# Fitting an antibody to ribosomal protein S24e

A loop lysine, held between both antibody chains, marks this site on 30S ribosomal protein S24e from Bacteroidota. The binder is an antibody Fv. Every structure and binding effect here, however believable, is computed rather than measured.

Target: MKKESKILTLHPEGKKGVNISLTRYEQIKKFIIDTVRTKKEISFGALADLAVSKLTGKFDGKVTWYIVTVKLDLEARRMIERIPGTSPHQLRIPAKKPTDPKK

Starting design: VH: DVKLQESGGGLVQPGGSLKLSCAASGFTFKYFEMSWVRQTPEKRLEWVAYISPSGSDKYYPDTVKGRFTISRDNAKNTLYLQMNSLKEDTAMYYCARDSDKVTGSGVADVWGAGTTVTVSS VL: DIQMTQSPSSLSASLGGKVTITCKASQDIHYYLAWYQHKPGKGPRLLIHYSSTLQPGIPSRFSGSGSGRDYSFSISNLEPEDIATYYCLQAIPPDTFGGGTKLEIK

A model of the two together, with the target as the first chain:
């Protein structure tokens, strides 16, 4: 049996994550980060629609399953964030904050 | 017409094994994600296995993980479910086309009529 | 795992009437909710996906709505063929179903 690397995803509310293919996680993470950065602001629904449109046929798996799972993980890791008070829910790249240790 | 036909159900003793098959026709099987879903005697539906088009990505709920194995033979347009260490697994088992290519929303659009598995001593 | 609470568990209604079934998720499912019709001896039939999108070939008397955690499904102008059990499904991994609603026509 071929061993594939996996990653246990995080959830913003601390709930159980999902143990998924690392290769597929990285593909979807790149898609999300690139898209959110390019669009500046995008609803989750629009992000998922774009993912289905662009990745179906190229991605070996259920794109909607992965887009949701990885989006939650990236929110938990603070690599993307919800914009407060938006309807529908909008996503953006967080503003960079100064870190305590500087070298 | 898109058609899924399950087979291989039957009566099996606790701790036993059974392999289900699902014959697919009317679509290019190798491009579609597939799942198995079961209906318990209490009429509850439970997803039990998922497989990617290539067969290299597989997922299971904790209730069957380690005991069930989904697989596919894309040359034969056939989906399989190997069930081992059977216990509280009595159900009607459905084969389902569970692909974004059809709905774009991550849900199964075509199901077979099912095959019955009964675990009884 | 996301728990789906489907209500009611059974319903009795008159031909030509209207019924409404609800599903409540234990967390936000972002419209990733489908409704299935299930009749004995057959596989489930997809009616609605993404909360409100009607599957091709499904009559418009079936409708769905909702957002966040709260979703509803309605059948108007009930016909004898609508006698079935109805299930919601949420499609946030791992996929989970509501407990079902058995519809009878009186």
């Amino acid at each position: 049996m071929k061993k594939e690397s996996k990653i246990l995803t995080l959830h913003p509310e601390g709930k159980k994550g999902v143990n998924i293919s690392l290769t597929r996680y990285e593909q979807i993470k790149k898609f999300i980060i690139d898209t959110v950065r390019t669009k500046k602001e995008i609803s989750f629904g629009a992000l998922a629609d774009l993912a289905v449109s662009k990745l179906t046929g190229k991605f070996d798996g259920k794109v909607t399953w992965y887009i949701v799972t990885v989006k939650l993980d990236l929110e938990a890791r603070r690599m993307i964030e919800r914009i407060p008070g938006t309807s529908p829910h909008q996503l953006r790249i967080p503003a960079k904050k100064p870190t305590d240790p500087k070298k | 017409d898109v058609k899924l036909q399950e087979s291989g159900g039957g009566l099996v003793q606790p701790g036993g094994s059974l392999k289900l098959s699902c014959a697919a026709s009317g679509f290019t099987f190798k491009y579609f994600e597939m799942s198995w879903v079961r209906q318990t005697p209490e009429k509850r539906l439970e997803w039990v296995a998922y497989i990617s088009p290539s067969g290299s990505d597989k997922y299971y709920p904790d209730t069957v993980k380690g005991r069930f194995t989904i697989s596919r033979d894309n040359a034969k347009n056939t989906l399989y479910l190997q069930m081992n260490s059977l216990k509280e697994d009595t159900a009607m088992y459905y084969c389902a086309r569970d692909s974004d290519k059809v709905t774009g929303s991550g849900v199964a659009d075509v199901w077979g009529a099912g095959t019955t598995v009964t675990v009884s001593s | 795992d996301i728990q789906m609470t489907q209500s009611p568990s059974s319903l009795s209604a008159s031909l030509g009437g209207k019924v409404t079934i609800t599903c409540k998720a234990s967390q936000d499912i972002h419209y990733y909710l489908a409704w299935y019709q299930h009749k004995p001896g057959k596989g489930p039939r997809l009616l609605i996906h993404y909360s409100s999108t009607l599957q091709p070939g499904i009559p418009s008397r079936f409708s769905g709505s909702g957002s966040g955690r709260d979703y509803s499904f309605s059948i108007s102008n009930l016909e004898p063929e609508d006698i079935a059990t109805y299930y919601c499904l949420q499609a946030i991994p791992p996929d989970t179903f509501g407990g079902g609603t058995k519809l009878e026509i009186k």

Numbering runs sequentially along each chain, following no antibody scheme. Binder residues are labelled heavy-chain or light-chain; all others, including that lysine, K62, are the target's. Each mutant is made from and compared with the working design, the best so far.

## The CDR3 loops and CDR-H2

Heavy-chain G104 grazes V52 and T64, the heavy-chain G106 backbone hydrogen-bonds to K62 and T64, and light-chain P93 rests on W65. Is heavy-chain G104R/G106E with light-chain P93A worth pursuing?

Result: Yes, it is predicted to bind better and becomes the working design. In a shifted pose, the arginine meets S53 and T56, the glutamate touches V52 and T64 and hydrogen-bonds to T56, and the alanine backbone bonds to W65. Filling space beside the glycines may help, though no edit is isolated.

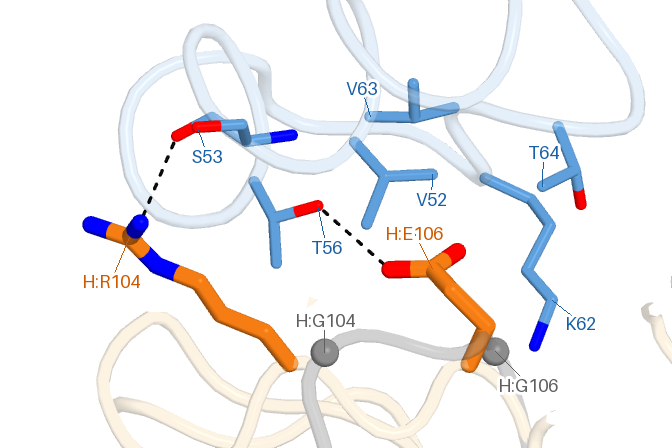
Heavy-chain G104R/G106E near V52, S53, T56 and K62–T64, with the old binder overlaid on the new pose (old side chains gray, new orange, target blue). These views use one predicted model apiece and draw its polar contacts as dashes; some don't hold up in repeat predictions, and the text doesn't count them.

Heavy-chain S54 hydrogen-bonds to D60 through backbone and side chain, while light-chain I92 contacts F44, T64 and V68. How does binding shift, if at all, with heavy-chain S54K and light-chain I92L?

Result: Predicted binding shifts downward. The leucine keeps F44 and V68, but the lysine retains only the backbone bond to D60, and heavy-chain D57 loses its salt bridge with R24. Those polar losses are plausible causes.

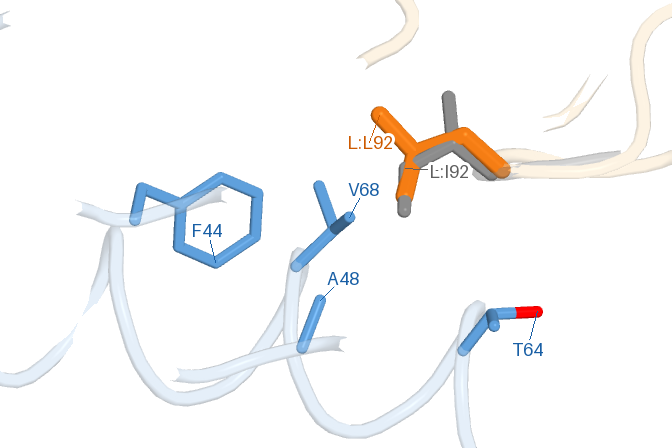
Light-chain I92L beside F44, A48, T64 and V68.

Heavy-chain D57 pairs with R24 and hydrogen-bonds to Y66; light-chain D95 only brushes W65. Is heavy-chain D57R with light-chain D95G a poorer binder than the working design?

Result: Yes, far poorer by prediction. No reliable pose emerges, so new contacts are unknown, but an arginine facing R24 would probably turn attraction into repulsion.

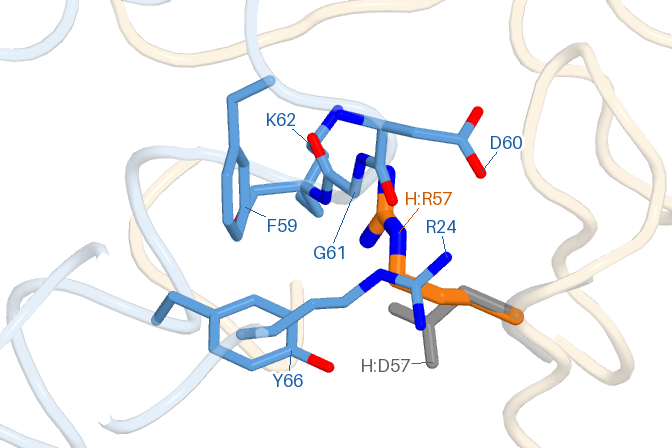
Heavy-chain D57R laid onto the earlier pose, near R24, D60, K62 and Y66.

## Around K62 and out to the rim

Heavy-chain G55 and V102 make no lasting target contact, and light-chain H30 lies against F44 and G45. Is heavy-chain G55E/V102T with light-chain H30S worth pursuing?

Result: No, it is predicted to bind far worse. The serine scarcely reaches F44 and G45, heavy-chain E33 loses its salt bridge with K62, and heavy-chain R104 leaves T56. Reduced coverage may contribute, though the heavy-chain edits could act indirectly.

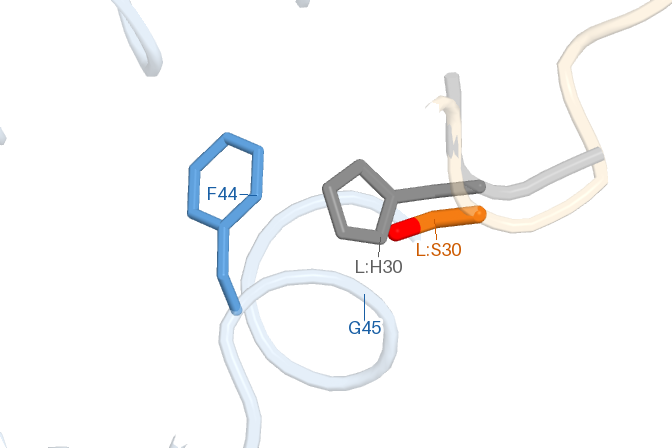
Light-chain H30S beside F44 and G45.

Heavy-chain Y50 leans on K62 and W65 and bonds to the K62 backbone, while heavy-chain D98 forms a salt bridge with K62. How does binding respond to heavy-chain Y50R/D98V?

Result: Computed binding drops sharply. The arginine touches only K62, and the valine makes no stable contact. Removing an acid and adding a base beside a lysine probably spoils the charge match.

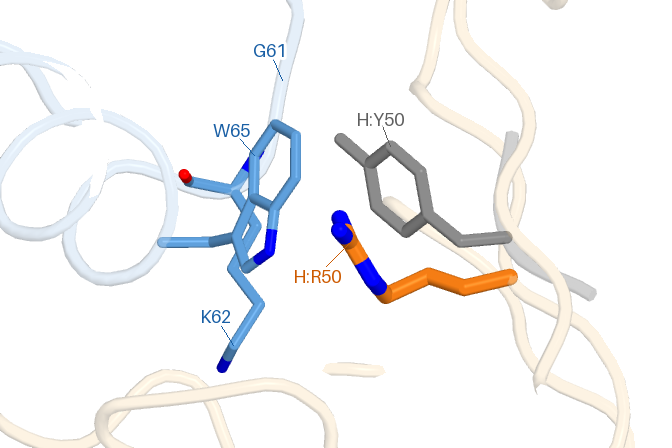
Heavy-chain Y50R beside G61, K62 and W65.

Heavy-chain S54 bonds to D60, and heavy-chain V107 just reaches K62. Does heavy-chain S54K/V107I make a poorer binder?

Result: Yes, a much poorer one in the model. The side-chain bond to D60 disappears, the isoleucine has no steady partner, and heavy-chain E33, K101 and R104 lose contacts. The lysine is again suspect, but its effect is not separated from its companion's.

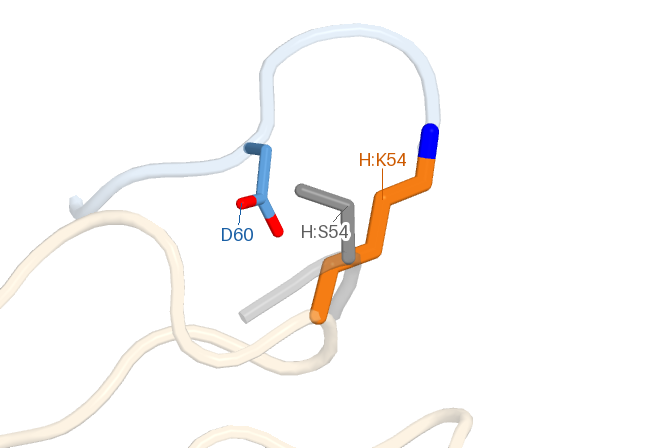
Heavy-chain S54K beside D60.

## R24 and the helix bearing D49

Heavy-chain D57 holds R24 and Y66. Light-chain Y32 bonds to A48 and D49 and covers V52 and T64, while light-chain I92 meets F44, T64 and V68. Is heavy-chain D57L with light-chain Y32D/I92L worth taking further?

Result: No, predicted binding is far worse, and the complex finds no dependable pose. Likely reasons are that leucine cannot pair with R24 and that the new aspartate replaces a broad ring with negative charge near D49.

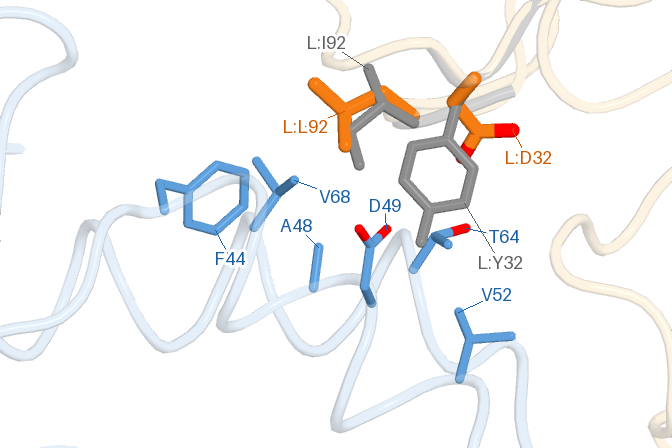
Light-chain Y32D/I92L laid onto the earlier pose, near F44, A48, D49, V52, T64 and V68.

With the same starting contacts, to R24 and Y66 and to F44, T64 and V68, how does binding shift with heavy-chain D57E and light-chain I92L?

Result: It shifts downward in the prediction. The glutamate keeps both polar interactions and adds G61, while the leucine loses T64. These small differences do not clearly explain the decline.

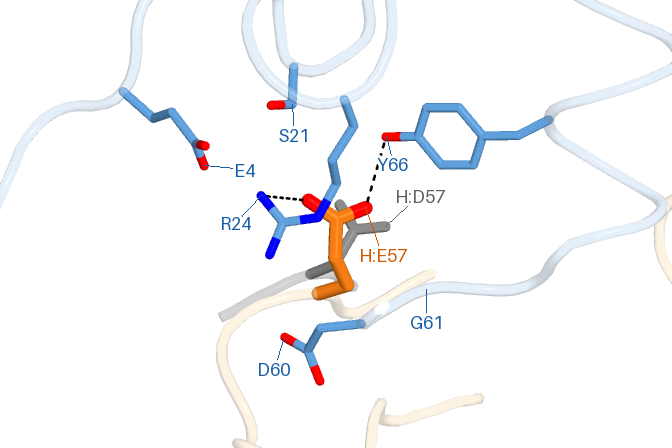
Heavy-chain D57E among E4, S21, R24, D60, G61 and Y66.

Light-chain H30 covers F44 and G45, and light-chain Y50 touches and hydrogen-bonds to D49. Is the light-chain H30F/Y50N mutant a poorer binder?

Result: Yes, it is predicted to be far poorer. The phenylalanine preserves the histidine's contacts, but the asparagine no longer holds D49. This suggests that the tyrosine's reach matters.

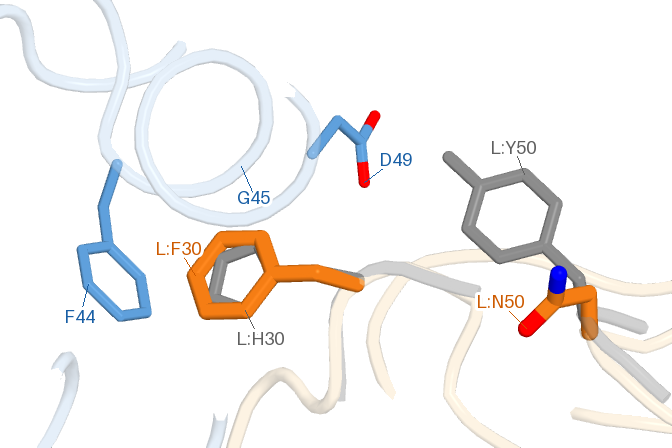
Light-chain H30F/Y50N beside F44, G45 and D49.

## The partners of K62

Heavy-chain E33 forms a salt bridge with K62, and light-chain I92 sits against F44, T64 and V68. Is heavy-chain E33D with light-chain I92L worth pursuing?

Result: Yes, modelled binding improves, and this becomes the working design. The aspartate only skims G61 and K62, the leucine keeps F44 and V68, and heavy-chain Y50 gains G61. With a salt bridge gone, the contacts offer no clear explanation.

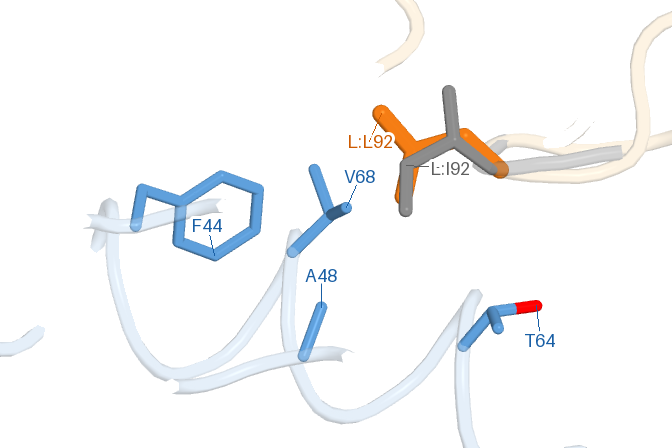
Light-chain I92L with F44, A48, T64 and V68.

Heavy-chain D98 pairs with K62, while heavy-chain R104 lies along V52, S53 and T56 and bonds to S53. What happens to binding with heavy-chain D98N/R104T?

Result: It is predicted to weaken. Neither new residue holds the target, and heavy-chain E106 trades its T56 bond for bonds to the V63 and T64 backbone. Lost charge and lost reach could both contribute.

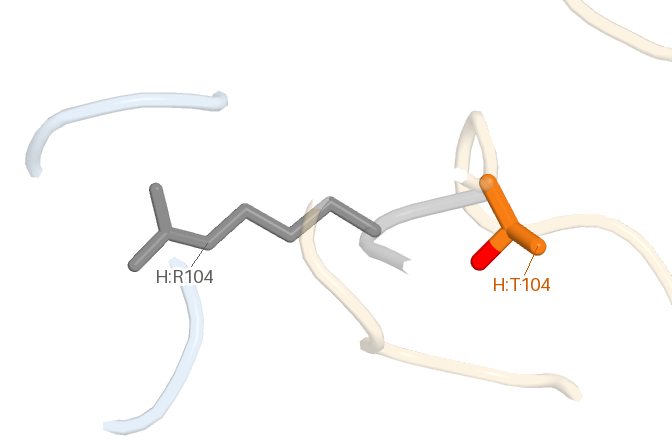
Heavy-chain R104T, with the old binder overlaid on the new pose and no target residue near enough to draw.

## CDR-H2 against D60 and R24

Heavy-chain P53 rests on D60, and the light-chain A91 backbone bonds to T64. Is heavy-chain P53D with light-chain A91Y a poorer binder than the working design?

Result: Yes, it is computed to be poorer. The tyrosine keeps the backbone bond, but the aspartate sits close to D60, and heavy-chain S52 and S54 lose some of their contact with it. Repulsion between the acids is a reasonable inference.

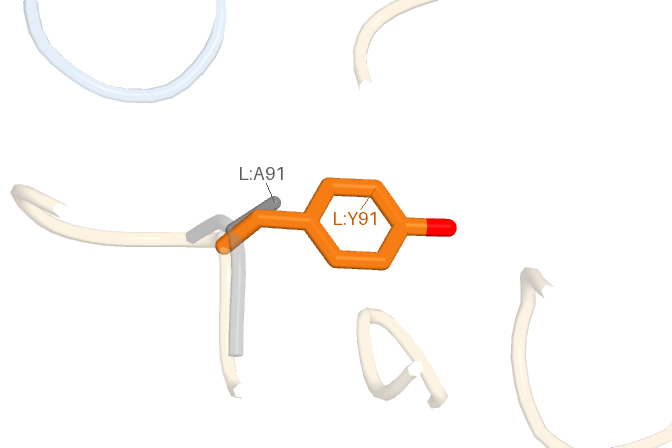
Light-chain A91Y, with no target residue near enough to draw.

Heavy-chain S52 hydrogen-bonds to D60, and light-chain P94 lies against W65. Is heavy-chain S52A with light-chain P94D worth keeping?

Result: No, it is expected to bind far worse. The alanine touches D60 without bonding. The aspartate bonds to W65, but heavy-chain W47 and Y50 leave that ring, and heavy-chain D98 loses its K62 salt bridge. Either disruption could be costly.

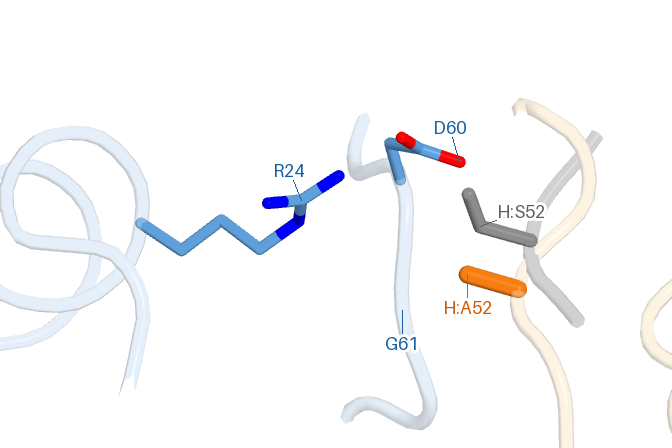
Heavy-chain S52A beside R24, D60 and G61.

Heavy-chain S54 bonds to D60, and heavy-chain R104 spans V52, S53 and T56. How does binding move, if at all, with heavy-chain S54R/R104K?

Result: Predicted binding moves downward, although the arginine forms a salt bridge with D60 and the lysine keeps the same neighbours. The contacts leave this unexplained; perhaps a compact serine fits D60 better than a long base.

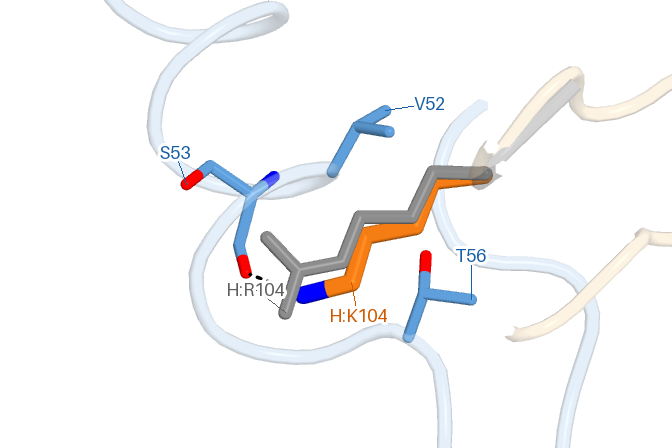
Heavy-chain R104K beside V52, S53 and T56.

Heavy-chain S56 hydrogen-bonds to R24 and D60, and light-chain A91 bonds to T64 through its backbone. Does heavy-chain S56E with light-chain A91Y make a poorer binder?

Result: No, it is predicted to be a better one and becomes the working design. The glutamate forms a salt bridge with R24, the tyrosine keeps the backbone bond, and heavy-chain E106 gains bonds to the V63 and T64 backbone. Attraction to R24 may outweigh the nearby E4 and D60, though neither edit is tested alone.

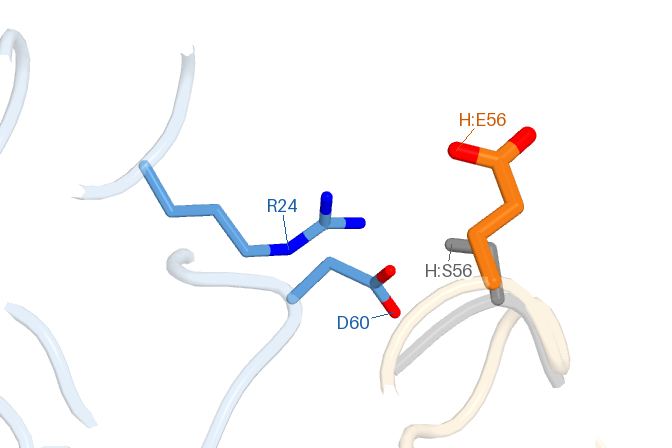
Heavy-chain S56E beside R24 and D60.

Heavy-chain D57 engages R24 and Y66, and heavy-chain R104 now bonds to the S53 backbone. Is heavy-chain D57T/R104T worth pursuing?

Result: No, computed binding is far worse. Heavy-chain T57 keeps Y66 but loses R24, heavy-chain T104 touches only V52, and heavy-chain Y59 loses its bond to Y66. The missing salt bridge is a likely contributor.

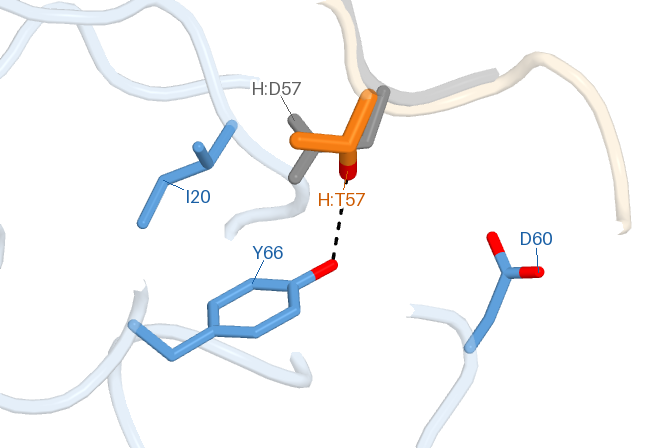
Heavy-chain D57T near I20, D60 and Y66, with the old binder overlaid on the new pose.

## The whole interface

The best design carries heavy-chain E33D/S56E/G104R/G106E and light-chain A91Y/I92L/P93A. It is predicted to bind far better than the start, with a confidently modelled interface.

Final design: VH: DVKLQESGGGLVQPGGSLKLSCAASGFTFKYFDMSWVRQTPEKRLEWVAYISPSGEDKYYPDTVKGRFTISRDNAKNTLYLQMNSLKEDTAMYYCARDSDKVTRSEVADVWGAGTTVTVSS VL: DIQMTQSPSSLSASLGGKVTITCKASQDIHYYLAWYQHKPGKGPRLLIHYSSTLQPGIPSRFSGSGSGRDYSFSISNLEPEDIATYYCLQYLAPDTFGGGTKLEIK

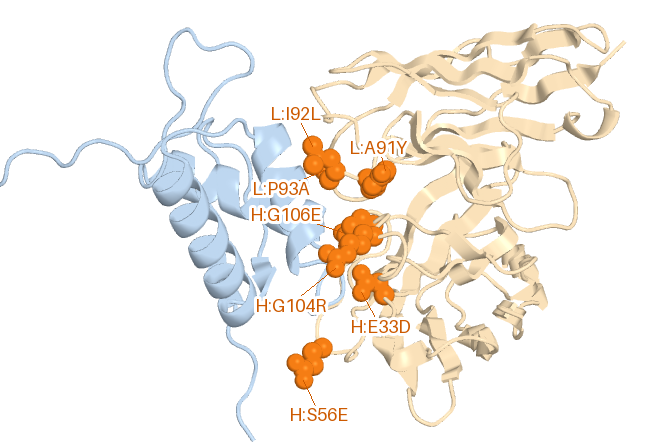
The final complex, with the target pale blue, the binder pale orange and side chains that differ from the start as orange spheres.

Because edits always come in groups, preferences at single positions are inferences. The predictions favor acids facing the target's bases: heavy-chain E56 and D57 at R24, and heavy-chain D98 at K62. At D60 they favor the small hydroxyl side chains of heavy-chain S52 and S54. Along V52, S53 and T56 they favor long polar ones, heavy-chain R104 and E106.

Rings and nonpolar side chains carry much of the rest. Heavy-chain W47, Y50 and Y59 and light-chain P94 surround W65, light-chain H30 and L92 cover F44, and light-chain Y32 and Y50 bond to D49.

The predictions argue against long bases at heavy-chain position 54, an acid at heavy-chain position 53, replacing heavy-chain D57 or D98, adding positive charge beside K62, and shrinking the light-chain rings that reach F44 and D49.